# Minibinder edits against insulin-like growth factor-binding protein 7

The target is insulin-like growth factor-binding protein 7.

Target sequence: MSLSSAPVIVTAPGEVYNVSGSQVYLSCEAVGVPTPVLTWKKVLSGKKRMELLPGDRDNLAIQTRGGPEKHEVTGWVLISPLTREEEGSYECHATNAKGEASAVGAIYLVESSDDIIKKGNGQTQADKPLGKLEEPHTHTLREVA

Starting binder sequence: DMLSALIRFARRVNKGFNKEIDRLDEKLKKSKSKKRAKMLEDKIDMLEDMQEDAVKEFYKMLKIVNDIEKNQ

Predicted structure:
């Protein structure tokens, strides 16, 4: 409890493939002492451009959950419906007083559900957040825009 | 709280950079002059550098604010 540690990403977001109109999510889990703050950004075209999420997208929400006694935080980017505008690389970034860590995932739009199977979708039901129907803390981040 | 305010401020700043870069990109697409196009490209590159630096400073401030709130 008195010992501090830099954040470590224990679950990286990975790659997700789905069709236009679908629901998708990315997830990221970090541990550290003190419990890290987790933020998300989308990498835009060009080498240095990014969008701090959730941005102004009506179809995108951020969720986070953390337990102070476990020194962990889990975050999700939820997208419904998926469009071409959400394709790309996403970075979760975990920060506390001792350091920082990050991991990169991606979302790809495919033409049909057959392509999902062929490309090997990494998204599973076990990693699914509470979905787009629950937005517990995203209003705090989205209201700034 | 302080953490939420910092995050809101960082998002506003980042949005501002992207909005101005998008505006310059539109002018660049319409430019017929090599000299004007080069000037616009240089401005865009400078703004992208500044945006990256602002995000780095945001992460530094997250560390500081996180430490302050945990020690209170």
């Amino acid at each position: 409890m008195s010992l501090s540690s830099a954040p470590v990403i224990v679950t990286a977001p990975g790659e997700v493939y789905n069709v236009s109109g679908s629901q998708v999510y990315l997830s990221c889990e970090a541990v550290g002492v003190p419990t890290p703050v987790l933020t998300w950004k989308k990498v835009l075209s060009g080498k240095k451009r990014m969008e701090l999420l959730p941005g102004d997208r009506d179809n995108l929400a951020i969720q986070t959950r953390g337990g102070p006694e476990k020194h962990e935080v889990t975050g999700w980017v939820l997208i419904s419906p998926l469009t071409r505008e959400e394709e790309g690389s996403y970075e979760c970034h975990a920060t506390n007083a001792k350091g920082e860590a990050s991991a990169v995932g991606a979302i790809y739009l495919v033409e049909s559900s057959d392509d999902i199977i062929k490309k090997g979708n990494g998204q599973t039901q076990a990693d699914k957040p509470l979905g787009k129907l629950e937005e517990p803390h995203t209003h705090t981040l989205r209201e700034v825009a | 709280d302080m953490l939420s305010a910092l995050i809101r401020f960082a998002r506003r700043v980042n949005k501002g950079f992207n909005k101005e870069i998008d505006r310059l990109d539109e002018k660049l697409k319409k430019s017929k002059s090599k000299k004007r196009a080069k000037m616009l490209e240089d401005k865009i590159d400078m703004l992208e550098d500044m945006q990256e630096d602002a995000v780095k400073e945001f992460y530094k401030m997250l560390k500081i604010v996180n430490d302050i709130e945990k020690n209170q």

All structures and outcomes here are computed predictions, untested by experiment.

## 1. R12->Y

Assessed R12->Y; the binder is predicted to perform like the starting sequence, which remains the working design. Neither arginine nor tyrosine at this helix 1 position keeps a lasting contact with the target, which probably explains the tolerance. Elsewhere, binder Y59 loses its hydrogen bond to target K41 at no evident cost.

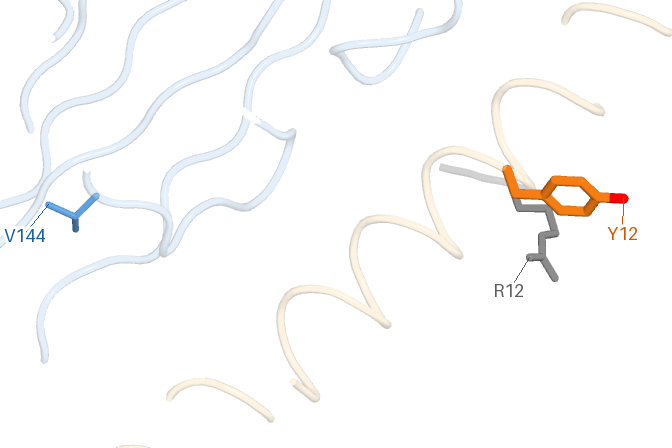
Binder edit R12->Y with target V144, showing the old side chain in gray, the new one in orange and the target in blue. The close-ups each come from a single predicted structure, whose polar contacts are dashed; a bond that most other predictions lack is treated as absent in the text.

## 2. D22->Q

Introduced into the binder, D22->Q gives a predicted affinity that is severely compromised. D22, on helix 1, forms a salt bridge with target R49, whereas the mutant cannot be placed reliably on the target. Glutamine is both neutral and longer than aspartate, so either charge or size could be responsible. D22 stays.

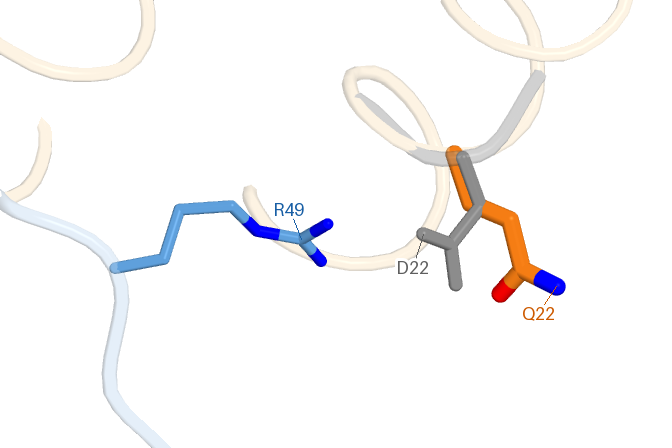
D22->Q with target R49, the mutant laid onto the working design's pose.

## 3. N14->F

With N14->F in place, the modelled binder plausibly binds the target about as well as before. N14, on helix 1, hydrogen bonds to the backbone of target M50 and L52 and rests against L52. Phenylalanine keeps only the packing, and binder N18 loses its backbone hydrogen bond to target R49. A larger nonpolar surface may offset these losses. The edit is not carried forward.

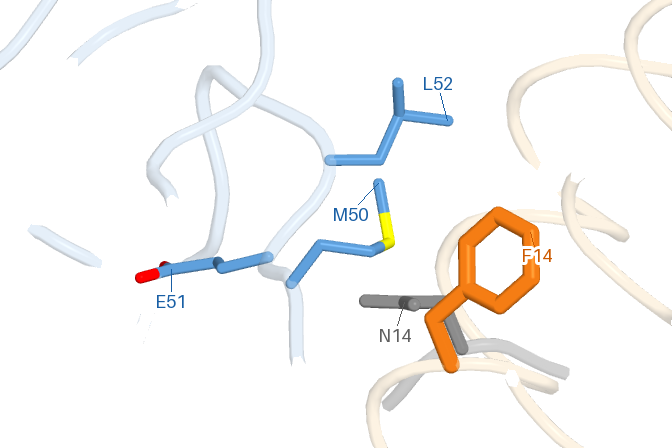
N14->F with target M50, E51 and L52.

## 4. K70->Q

Assessed K70->Q; the binder is predicted to outperform the working design. Near the end of helix 2, lysine and glutamine both lie against target loop residue P34, so the contacts do not explain the gain. A neutral amide may be easier to hold beside a nonpolar proline ring than a charged group. Q70 enters the working design.

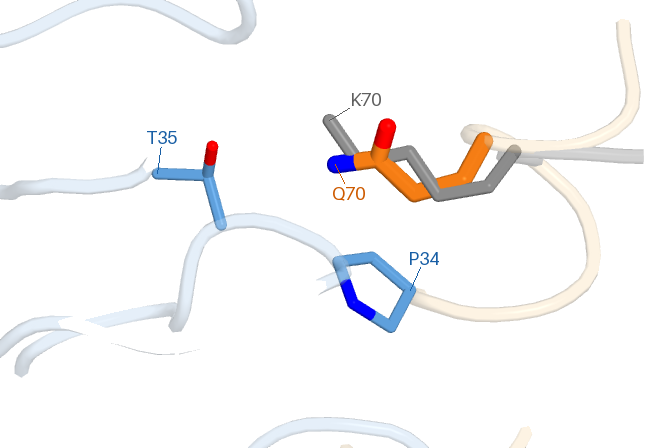
K70->Q with target P34 and T35.

## 5. N18->E

Introduced into helix 1, N18->E sharply lowers the predicted affinity. Binder N18 hydrogen bonds to target R49 and the backbone of M50, but the mutant has no dependable binding geometry. An amide can donate and accept hydrogen bonds, while the longer glutamate's carboxylate only accepts. That mismatch may outweigh any attraction to R49, and N18 is retained.

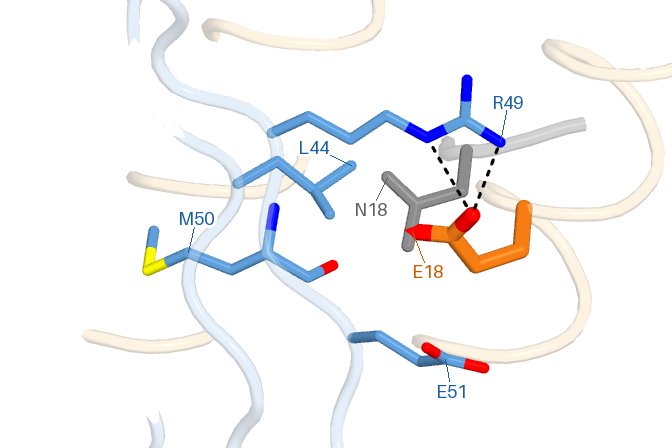
N18->E with target L44, R49, M50 and E51.

## 6. D22->R

With D22->R in place, the binder is expected to bind the target far worse. The aspartate that pairs with target R49 becomes a long, positive side chain, and no convincing complex emerges. Repulsion may contribute, although added length is what this mutant shares with D22->Q. The working design is unchanged.

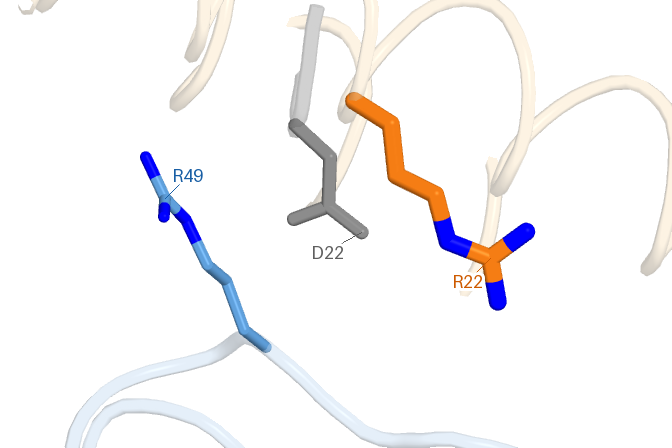
D22->R with target R49.

## 7. Y59->H

Assessed Y59->H; the binder underperforms the working design in the prediction. Y59, on helix 2, faces the target's strands, packing against H93 and hydrogen bonding to K41. Histidine preserves the H93 contact but not the bond, perhaps because its smaller ring cannot span the same surface. Y59 stays.

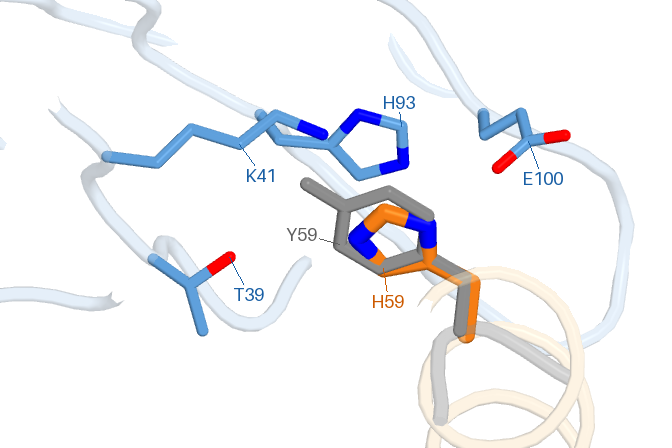
Y59->H with target T39, K41, H93 and E100.

## 8. Y59->N

Introduced into the binder, Y59->N gives a computed affinity that is greatly reduced. Where tyrosine reaches target K41 and H93, the asparagine mutant's placement is too uncertain to assign contacts. The loss exceeds that with histidine, suggesting that a small polar group cannot stand in for a ring against H93. The edit is dropped.

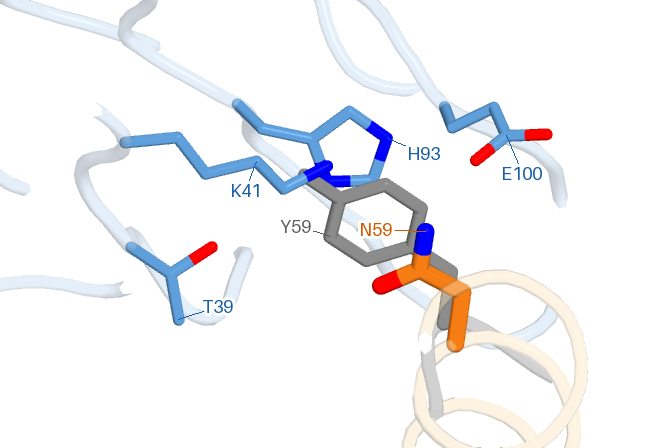
Y59->N with target T39, K41, H93 and E100.

## 9. L3->Q

With L3->Q in place, the binder is predicted to bind the target better. L3, at the start of helix 1, sits against target strand residue V37, which glutamine only grazes. Further along, binder R11 gains packing and a backbone hydrogen bond with target L53, while binder F58 loses contact with target L52. The benefit may come from a small resettling of the helices. Q3 joins Q70 in the working design.

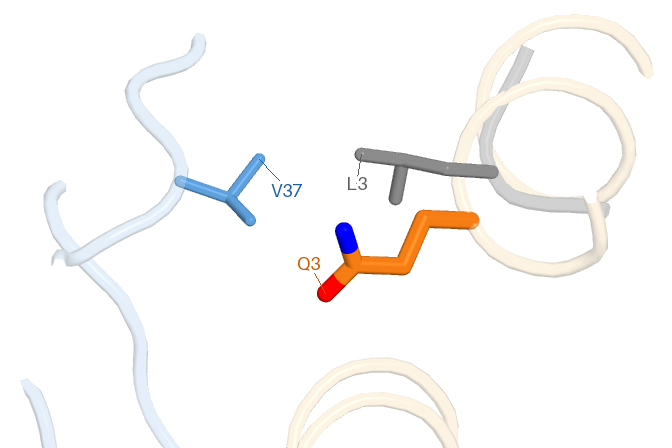
L3->Q with target V37.

## 10. L62->A

Assessed L62->A; the binder is predicted to fall far short of the working design. L62, on helix 2, lies across target strand residues V37 and T95. Trimming it to a methyl group probably leaves a gap over their nonpolar surfaces, and the mutant finds no well-defined position on the target. L62 is kept.

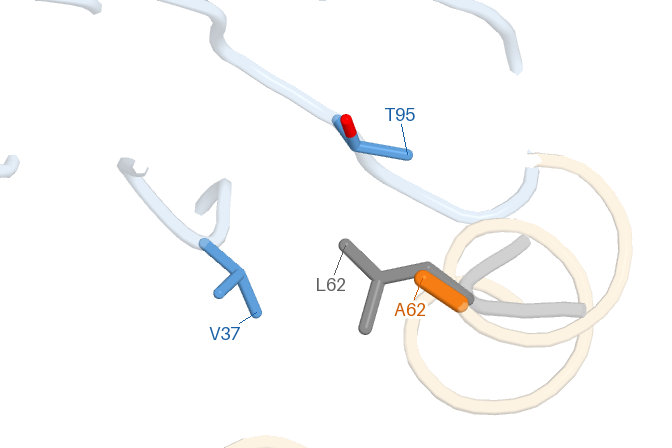
L62->A with target V37 and T95, the mutant superimposed on the working design's pose.

## 11. D49->Y

Introduced into helix 2, D49->Y gives a predicted affinity that is badly compromised. Binder D49 makes a salt bridge with target loop residue K48, and with tyrosine the modelled complex becomes unreliable. Lost charge pairing and the bulk of the ring are both plausible causes, which this mutant cannot separate. D49 stays.

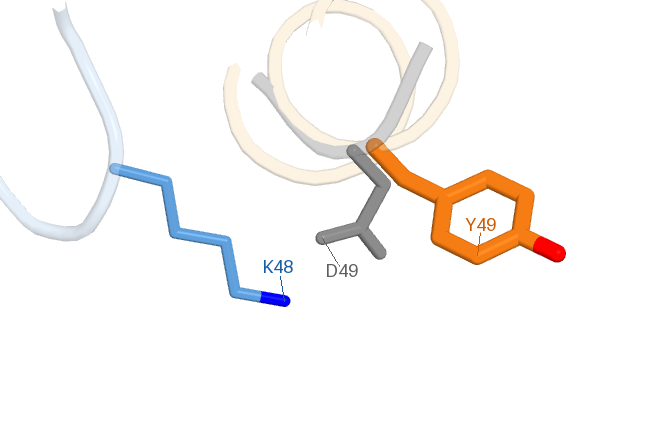
D49->Y with target K48, the mutant laid onto the working design's pose.

## 12. D22->N

With D22->N in place, the modelled binder plausibly binds the target much as before. The salt bridge to target R49 fades to a glancing contact, but binder D25 and E48 now pair with that arginine, and binder Q3 settles against target V37. Binder N18 and Y59 lose their hydrogen bonds to target R49 and K41, respectively.

Charge at position 22 thus looks dispensable when other acids take over. Since glutamine and arginine fare so poorly, a short side chain may matter more, though those mutants come from earlier working designs. The edit is not adopted.

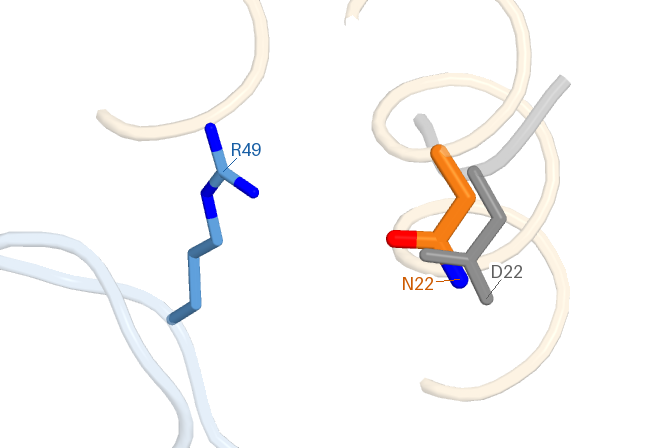
D22->N with target R49.

## 13. E48->Y

Assessed E48->Y; the binder's predicted performance is about level with the working design. E48, on helix 2, leans on target R49, and tyrosine extends this packing to K48, as a ring can along long basic side chains. Binder N18 trades its backbone hydrogen bond to R49 for packing, binder I21 loses contact with R49, and binder N14 loses its bond to the target M50 backbone. Gains and losses appear to cancel, and E48 remains.

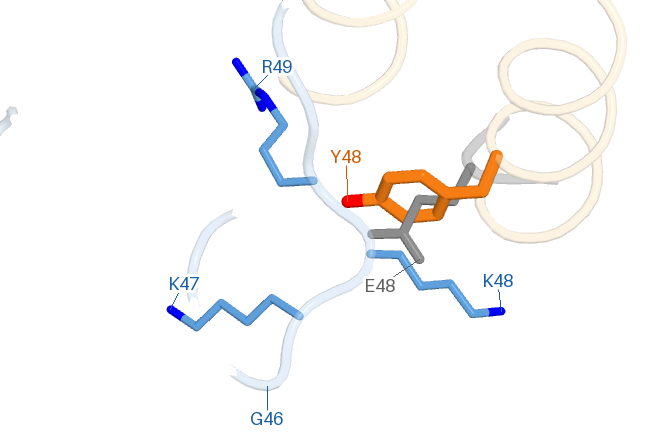
E48->Y with target G46, K47, K48 and R49.

## 14. A10->V

Introduced into the binder, A10->V gives a much weaker predicted affinity. A10, on helix 1, only brushes target L52, yet the valine mutant yields no trustworthy bound structure. Its branched side chain may crowd a tight spot, and valine also favors helices less than alanine does. A light contact need not mean spare room. A10 is retained.

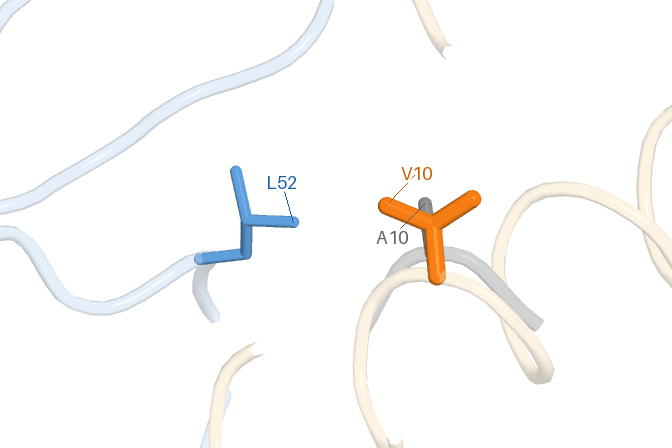
A10->V with target L52.

## 15. Y59->K

With Y59->K in place, the binder is expected to bind the target far worse. The tyrosine contacting target H93 and K41 gives way to a flexible, positive side chain, and the binding arrangement becomes uncertain. Lysine offers H93 no flat ring and may also repel K41. The edit is set aside.

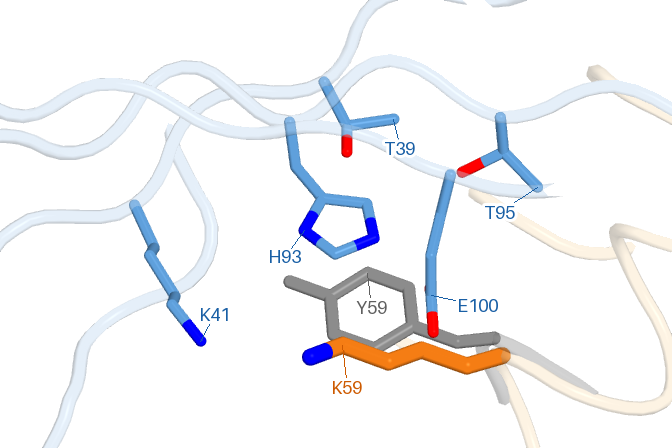
Y59->K with target T39, K41, H93, T95 and E100, the mutant overlaid on the working design's pose.

## 16. L62->F

Assessed L62->F; the binder is predicted to underperform the working design by a wide margin. Phenylalanine is nonpolar like the leucine that covers target V37 and T95, but the mutant cannot be positioned with confidence. With alanine also faring badly, this site seems to select for size and shape as well as hydrophobicity. L62 stays.

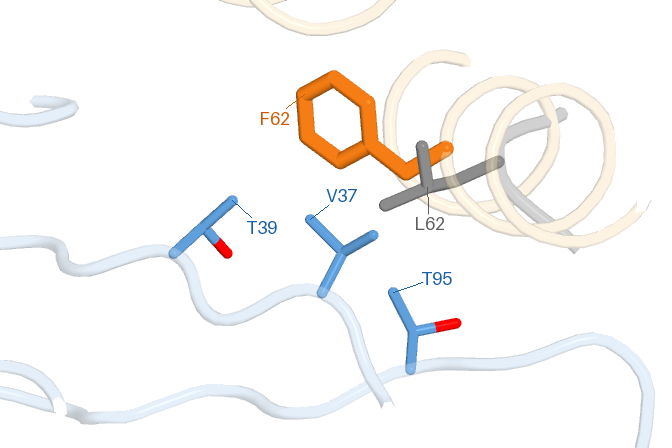
L62->F with target V37, T39 and T95.

## 17. Y59->F

Introduced into the binder, Y59->F severely compromises the computed affinity. The edit keeps the ring that meets target H93 and removes only the hydroxyl suited to bonding with K41, yet no reliable complex results.

The series suggests a need for a ring bearing a polar group, which histidine partly meets. The K41 bond alone cannot explain so large a loss, since it also disappears without penalty in mutants 1 and 12. Y59 is kept.

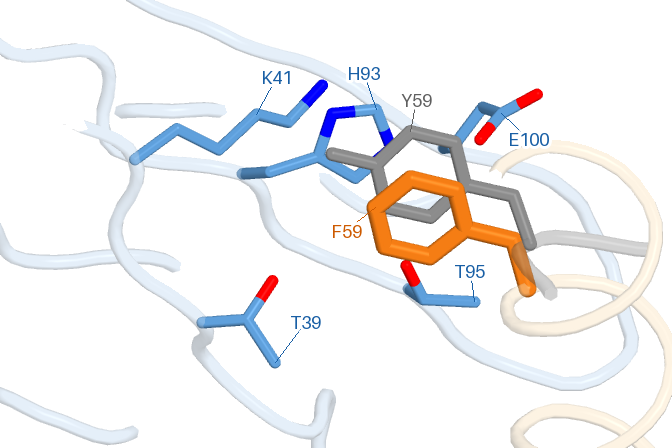
Y59->F with target T39, K41, H93, T95 and E100.

## 18. R11->Q and R36->K

With R11->Q and R36->K in place, the binder plausibly binds the target about the same in the prediction. On helix 1, R11 lies along target L52, L53 and P54 and hydrogen bonds to the L53 backbone. Glutamine keeps the bond but packs only against L52. Position 36, on helix 2, has no persistent target contact with either side chain, and binder Y59 again loses its bond to target K41. Arginine appears unnecessary at position 11, but neither edit is carried forward.

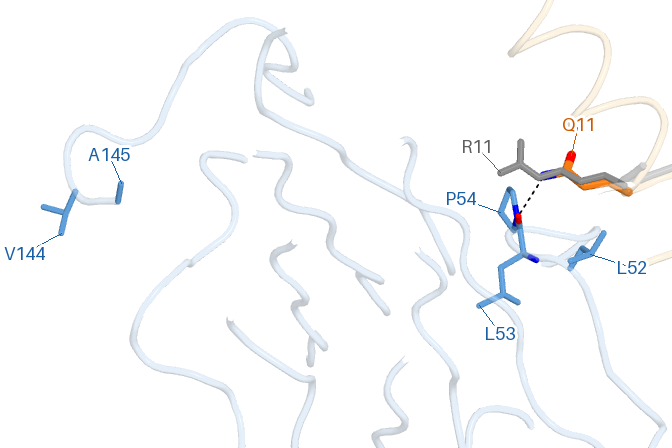
R11->Q with target L52, L53, P54, V144 and A145.

## 19. R11->L and I21->L

Assessed R11->L with I21->L; the binder is predicted to outperform the working design by a wide margin. Both edits sit on helix 1. L11 gives up the hydrogen bond to the target L53 backbone but still covers L52, L53 and P54, a nonpolar patch that plausibly suits leucine. L21 rests against target R49 as isoleucine does, and its unbranched beta carbon may favor the helix.

Elsewhere, binder D25 gains salt bridges to target K47 and R49, while binder D22 loses its salt bridge and N18 its hydrogen bonds to R49. Binder Q3 now packs against target V37. Neither edit is tested alone, so the credit belongs to the pair, and both are kept.

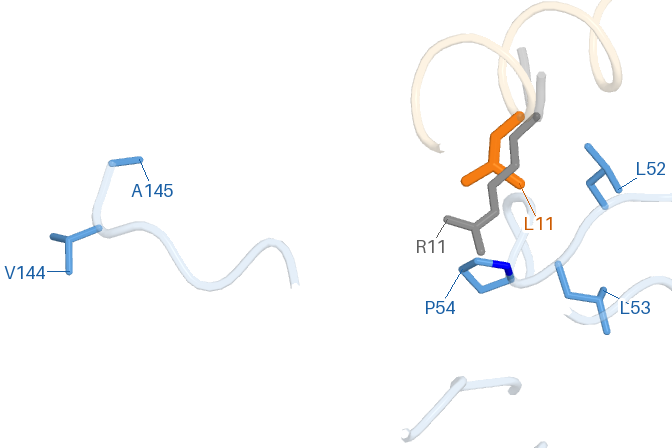
R11->L with target L52, L53, P54, V144 and A145.

## Final design

The best design overall is mutant 19, which carries L3->Q, R11->L, I21->L and K70->Q. It is predicted to bind far better than the starting sequence, and its interface is modelled with confidence.

Final sequence: DMQSALIRFALRVNKGFNKELDRLDEKLKKSKSKKRAKMLEDKIDMLEDMQEDAVKEFYKMLKIVNDIEQNQ

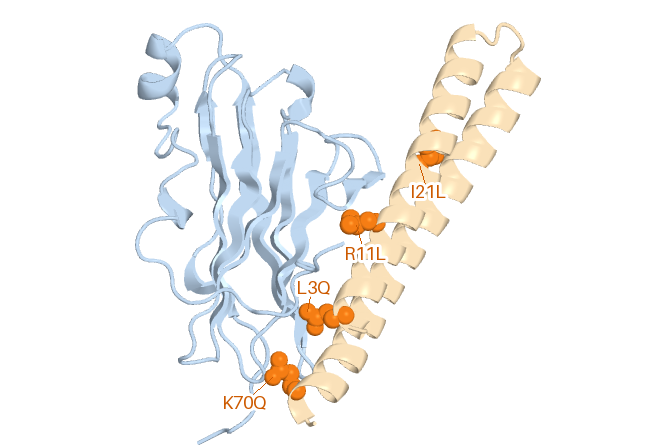
The whole final complex, with the target in pale blue, the binder in pale orange and side chains that differ from the start as orange spheres.

## What this target wants from a binder

Along target K47 to D56, the predictions favor a mix of acids, amides and nonpolar side chains. Binder D25, E48, D49 and E52 pair with the basic run of target K47, K48 and R49, while binder K15 pairs with target D56. The amides of binder N14, N18 and Q51 hydrogen bond to the target backbone at M50, and binder V55 and F58 cover target M50 and L52, respectively. Leucines at binder positions 11 and 21 are favored together, facing the target's L52 to P54 patch and R49.

On the target's strands, the predictions favor a close fit: tyrosine at binder position 59 against K41 and H93, and leucine at 62 against T95. Every replacement tried at either position lowers predicted binding, even conservative ones. Near the binder's ends, neutral, polar glutamine is preferred to the starting residues at positions 3 and 70.

Aromatic replacements at binder positions 12, 14 and 48 are tolerated without predicted gain. The changes to avoid, by these predictions, are valine for the small A10, glutamate for N18, tyrosine for the acidic D49, and side chains longer than aspartate or asparagine at position 22.